Mutations in a minibinder against a DUF3168 domain-containing protein

The binder covers one face of a beta sheet and its neighbouring loops on the target, a DUF3168 domain-containing protein. It is a minibinder of 74 residues that meets this surface with its third and fourth helices. All structures and outcomes here are computed, and none has been confirmed by experiment.

Target sequence: MTTATTTVIAELARRVGVPVSSRMPGTPKPQAFIIVSRIGGGMEDWAIRGPRFLVECYAHTELDAEALAETVYEAWVRMRSGQIQSTTIDTLTRYDDPDPKLCRFQFTGGVRLLAH

Starting binder sequence: MLELVKELLEAIKQRDLRASEIAAKKLMEELYKRGYWNERRILQHVIDAYVKNGDIKEDRDDLIFVAKEIAKLS

Each design is made from the running best and compared with it, beginning with the starting binder.

The first design combines I42F and D62Y, which are predicted to weaken affinity greatly. Originally, binder I42 in helix 3 rests on target S37, while D62 in helix 4 touches target I39 and forms a salt bridge with target R52. The variant has no reliable placement on the target. Added bulk or lost charge could be responsible.

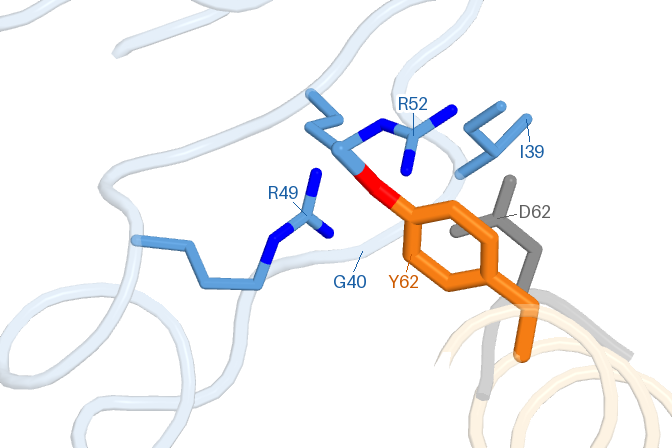
Binder D62Y near target I39, G40 and R52, with the old side chain gray, the new one orange and target residues blue. Each close-up shows one of several predicted models, with close polar atoms joined by dashes; the text goes by what most predictions agree on, which may be fewer bonds.

With N38Y and H45Q, both in helix 3, predicted binding is much weaker than in the running best. Binder N38 lies against target R23 and hydrogen-bonds to the backbone of target M24. Binder H45 covers target L54 and hydrogen-bonds to target Q106. No dependable complex emerges after the change, and the two effects cannot be separated.

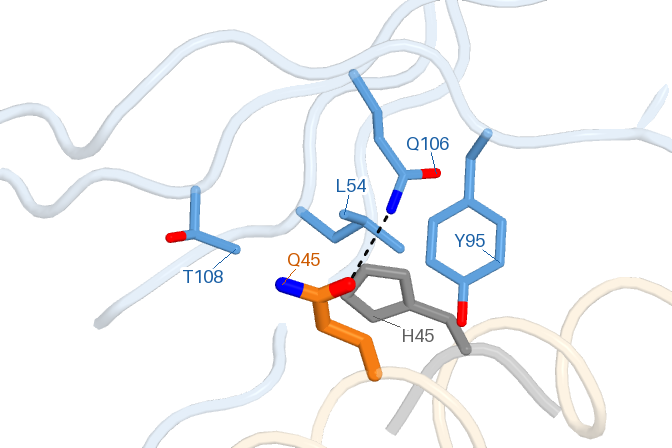
Binder H45Q with target L54, Y95, Q106 and T108.

Pairing I42T with F65Q gives a large predicted loss of affinity. Binder F65, in helix 4, normally lies across target R38, I39 and G40. Both mutations replace hydrophobic side chains with polar ones, which may explain why the binding mode becomes uncertain.

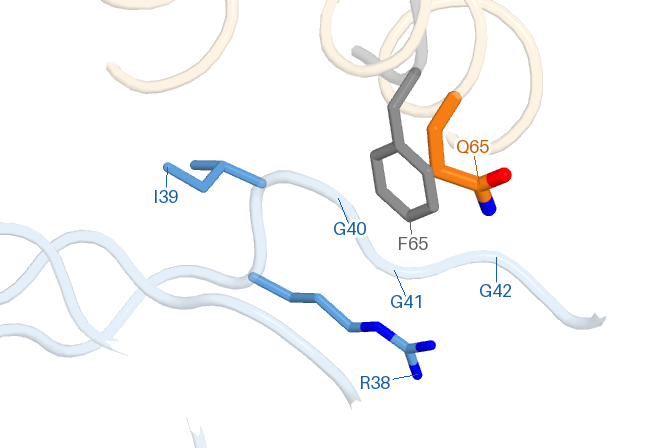
Binder F65Q with target R38, I39 and G40.

The single mutant D62F is expected to bind far more weakly. Phenylalanine cannot keep the aspartate's salt bridge to target R52, and the model finds no convincing arrangement of the chains. An aromatic ring here is enough to disrupt the prediction.

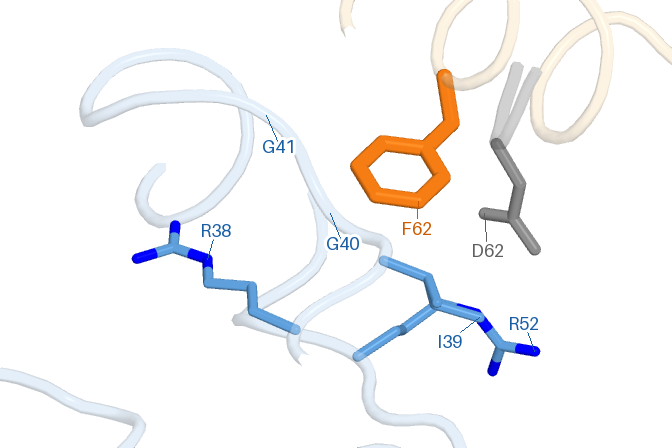
Binder D62F with target I39, G40 and R52.

In the design carrying N38Y and F65Y, modelled recognition of the target is much poorer. One mutation puts a large ring beside the target's R23 and M24 loop, and the other adds a hydroxyl to the ring over target R38 to G40. The complex is too uncertain for new contacts to be assigned.

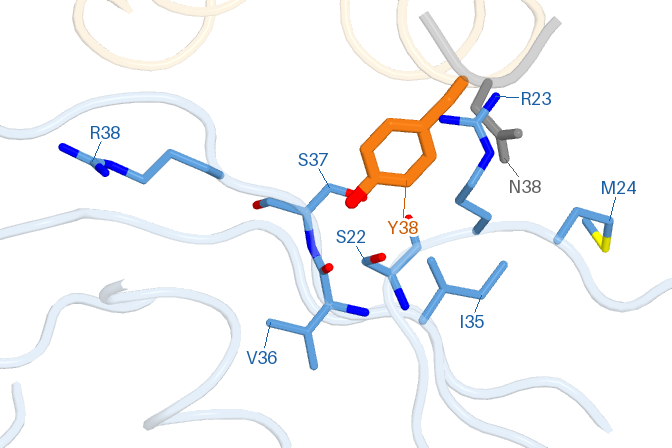
Binder N38Y, laid onto the earlier design's pose, with target R23, M24 and I35.

The model suggests that F65Y alone leaves the interface about as strong as before. Tyrosine covers target R38, I39 and G40 just as phenylalanine does. This implicates N38Y in the preceding loss, alone or through the combination. The starting binder remains the running best.

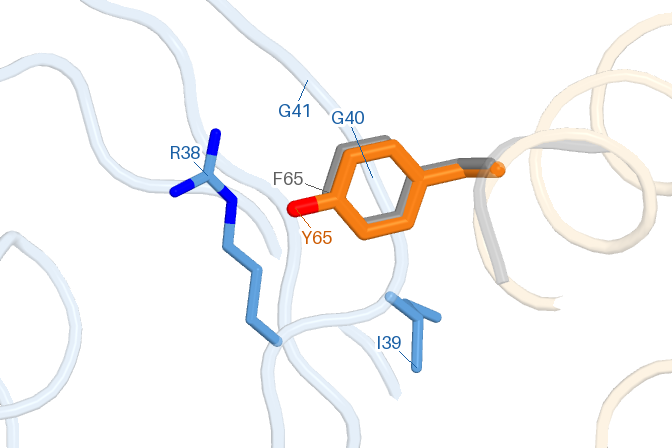
Binder F65Y with target R38, I39 and G40.

Together, Q44F and H45V leave predicted affinity essentially as it is, and neither is kept. Binder position 44 goes from grazing target Y95 to resting against it. V45 touches target L54 and Y95 but gives up the hydrogen bond to target Q106, and binder R41 loses contact with target I35. New hydrophobic contact may offset these losses.

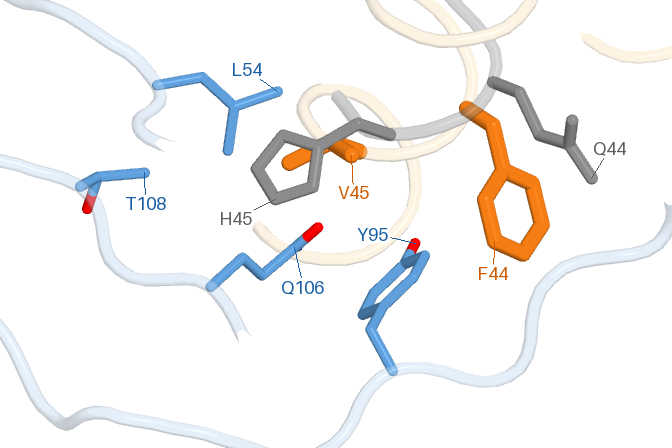
Binder H45V and Q44F with target L54, Y95, Q106 and T108.

For I42V, predicted binding improves relative to the running best. Isoleucine sits against target S37, whereas the shorter valine only brushes target S37 and I39, and binder R41 again leaves target I35. These lighter contacts do not explain the gain, although a smaller side chain might let the helix settle more comfortably. The I42V design becomes the running best.

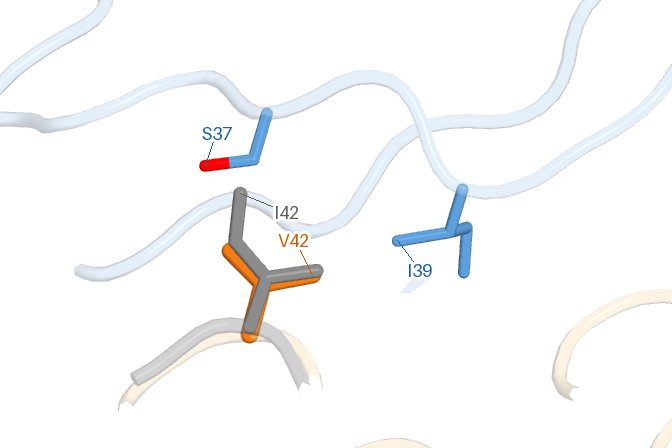
Binder I42V with target S37 and I39.

D62E gives roughly equal predicted affinity and is not carried forward. Glutamate preserves both the contact with target I39 and the salt bridge to target R52. The site apparently accommodates a longer side chain when the carboxylate remains.

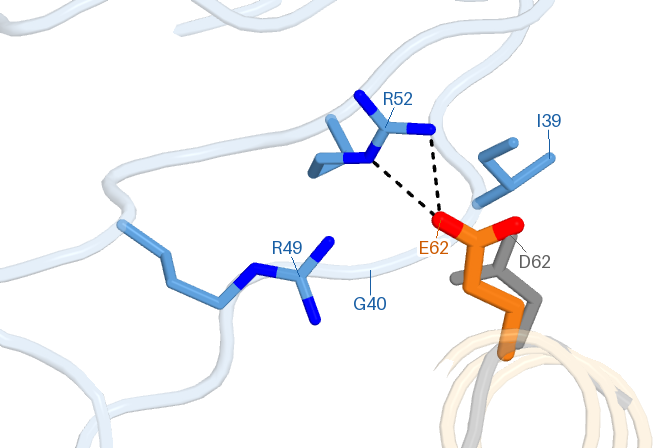
Binder D62E with target I39, G40 and R52.

Made again, now alongside V42, the D62F variant is predicted to bind much more weakly. The acid that pairs with target R52 is gone, and once more the binder cannot be placed reliably. Valine at binder position 42 does not make the ring tolerable.

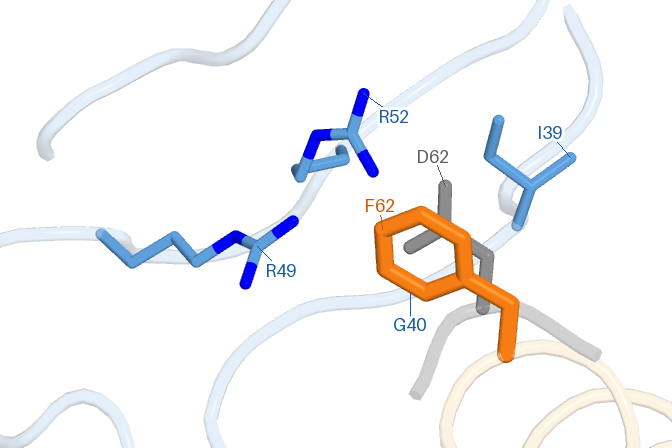
Binder D62F with target I39, G40 and R52.

With D62I, computed recognition is far poorer. Isoleucine still touches target I39 but cannot pair with target R52, and binder V46 loses its own contact with target I39. Binder E58 takes up a salt bridge to target R52, while also approaching the like charge of target D90. Across the variants at binder position 62, the likeliest reading is that the acid matters there and a neighbouring one cannot stand in for it.

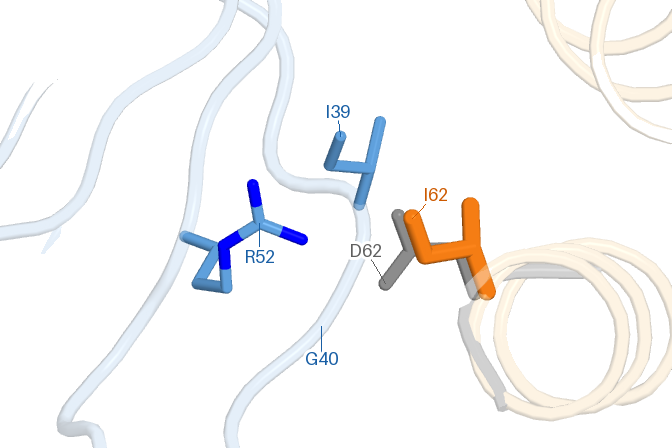
Binder D62I with target I39, G40 and R52.

According to the model, R41K sharply weakens the interface. Binder R41, in helix 3, forms a salt bridge with target E56 despite the nearby positive charge of target R104. Lysine keeps the charge, yet yields no trustworthy complex. The reach and multiple hydrogen-bond donors of arginine are probably important.

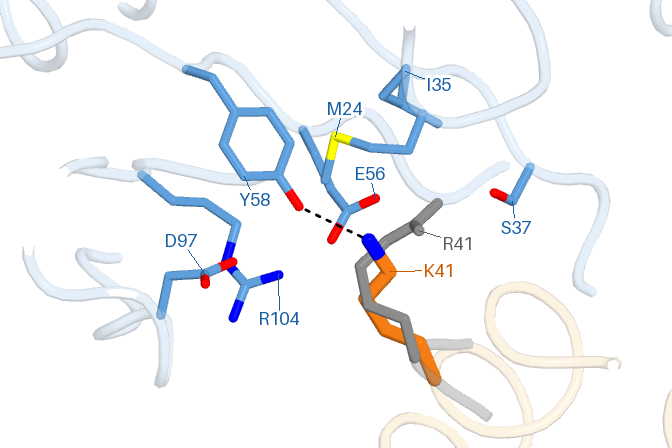
Binder R41K with target E56, Y58 and R104.

F65L is predicted to reduce affinity severely. Leucine is hydrophobic but lacks the flat ring that covers target R38 to G40, and the binding mode becomes unresolved. Glycine leaves the target backbone exposed, so a broad aromatic face plausibly fits best, consistent with the tolerance of tyrosine.

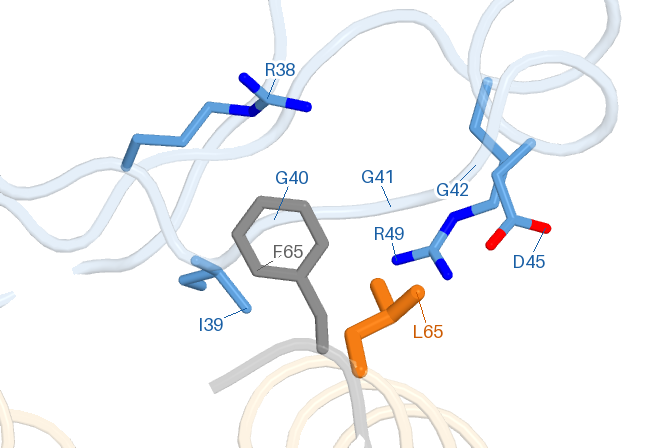
Binder F65L with target R38, I39 and G40.

Under A67V, predicted binding is about unchanged from the running best. Neither alanine nor valine at this helix 4 position makes a persistent contact with the target, and the mutation is dropped.

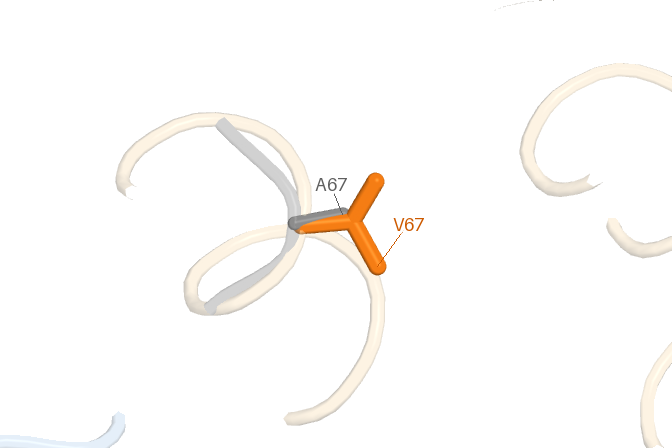
Binder A67V, with no target residue close enough to be drawn.

N38D brings a predicted gain in affinity. Aspartate retains the contact with target R23 and the hydrogen bond to the target M24 backbone, and adds a salt bridge to that arginine, which binder E39 also engages. The benefit likely comes from adding complementary charge with almost no change in shape. The running best now carries I42V and N38D.

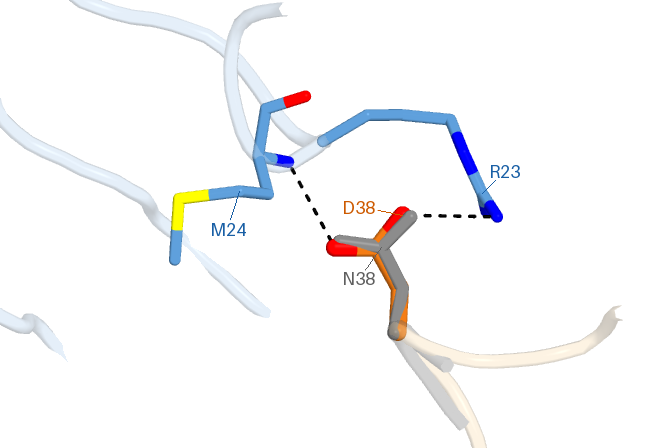
Binder N38D with target R23 and M24.

The design with R41Q and D48T is expected to bind far more weakly. Q41 loses the salt bridge to target E56 and only skims the surrounding residues, while T48 loses the hydrogen bond that binder D48 makes to target Y95. The binder shifts, bringing its H45 onto target T108, and its D62 gains a salt bridge to target R49 but leaves target I39. The loss of two polar anchors may account for the result, though their shares are unknown.

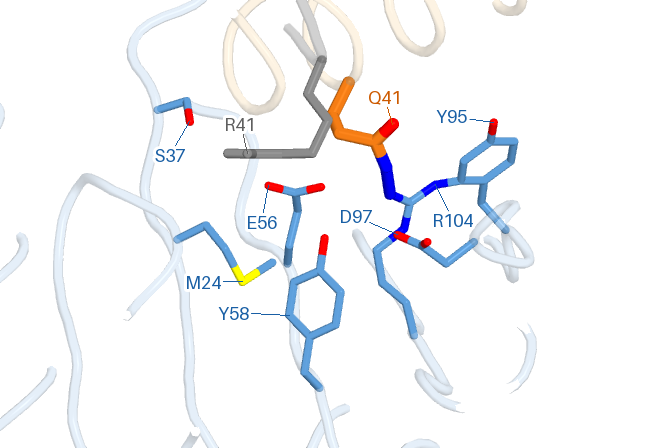
Binder R41Q with target E56, Y58, Y95 and R104.

In the variant combining Q44R and F65K, predicted recognition is much worse. Binder Q44 makes only a glancing contact with target Y95, whereas F65 covers target R38 to G40, and with both replaced no credible complex forms. Losing the ring is a plausible cause, given F65L, but added positive charge facing an arginine-rich surface may contribute.

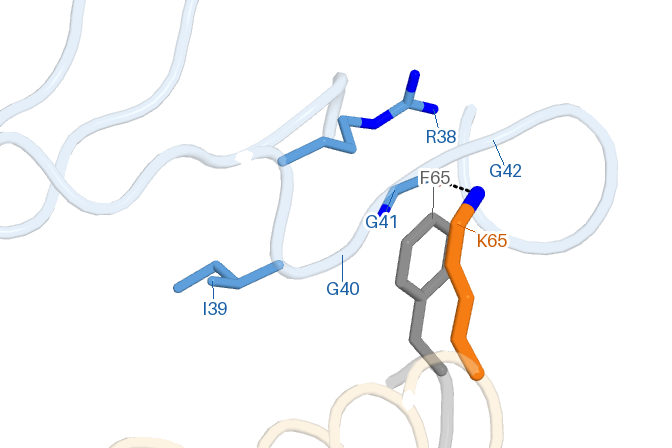
Binder F65K with target R38, I39 and G40.

The model indicates that H45F with E58R strengthens the interface. In the running best, binder H45 touches target L54 and Y95 and hydrogen-bonds to target E56 and Q106. F45 trades those bonds for a snug fit against target L54, Q106 and T108. Binder E58 has no lasting contact, but R58 forms a salt bridge with target D90 and lies along target R52 despite their like charges. Either mutation or both could supply the gain, and both are kept.

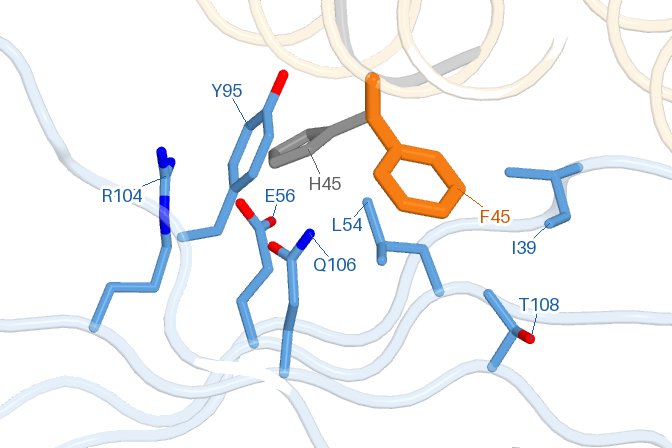
Binder H45F with target L54, E56, Q106 and T108.

This design, carrying N38D, I42V, H45F and E58R, is the best overall. Its interface is modelled with confidence, and its predicted binding is far better than that of the starting binder.

Final binder sequence: MLELVKELLEAIKQRDLRASEIAAKKLMEELYKRGYWDERRVLQFVIDAYVKNGDIKRDRDDLIFVAKEIAKLS

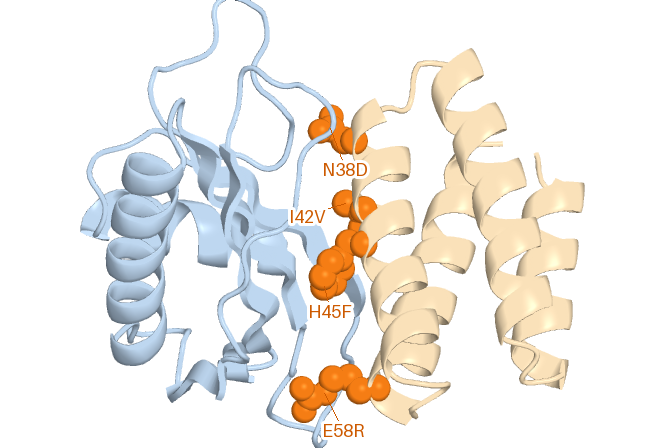
The whole final complex, with the target pale blue, the binder pale orange and side chains that differ from the start as orange spheres.

Against this target, the predictions favor a hydrophobic patch held in place by specific charge pairs. The patch needs an aromatic ring, phenylalanine or tyrosine, at binder position 65 over target R38 to G40, with binder V46 and V66 against target I39. Valine is preferred to isoleucine at binder position 42. The charge pairs call for an acid at binder position 62 facing target R52, arginine at 41 facing target E56, and acids at 38 and 39 beside target R23. Binder D48 adds a hydrogen bond to target Y95. Phenylalanine at binder position 45, over target L54, and arginine at 58, reaching target D90, are supported only as a pair.

The predictions argue against hydrophobic replacements for binder D62, nonaromatic residues at 65 and even lysine in place of R41. Tyrosine at binder position 38 is also suspect, although it appears only in combination with other mutations.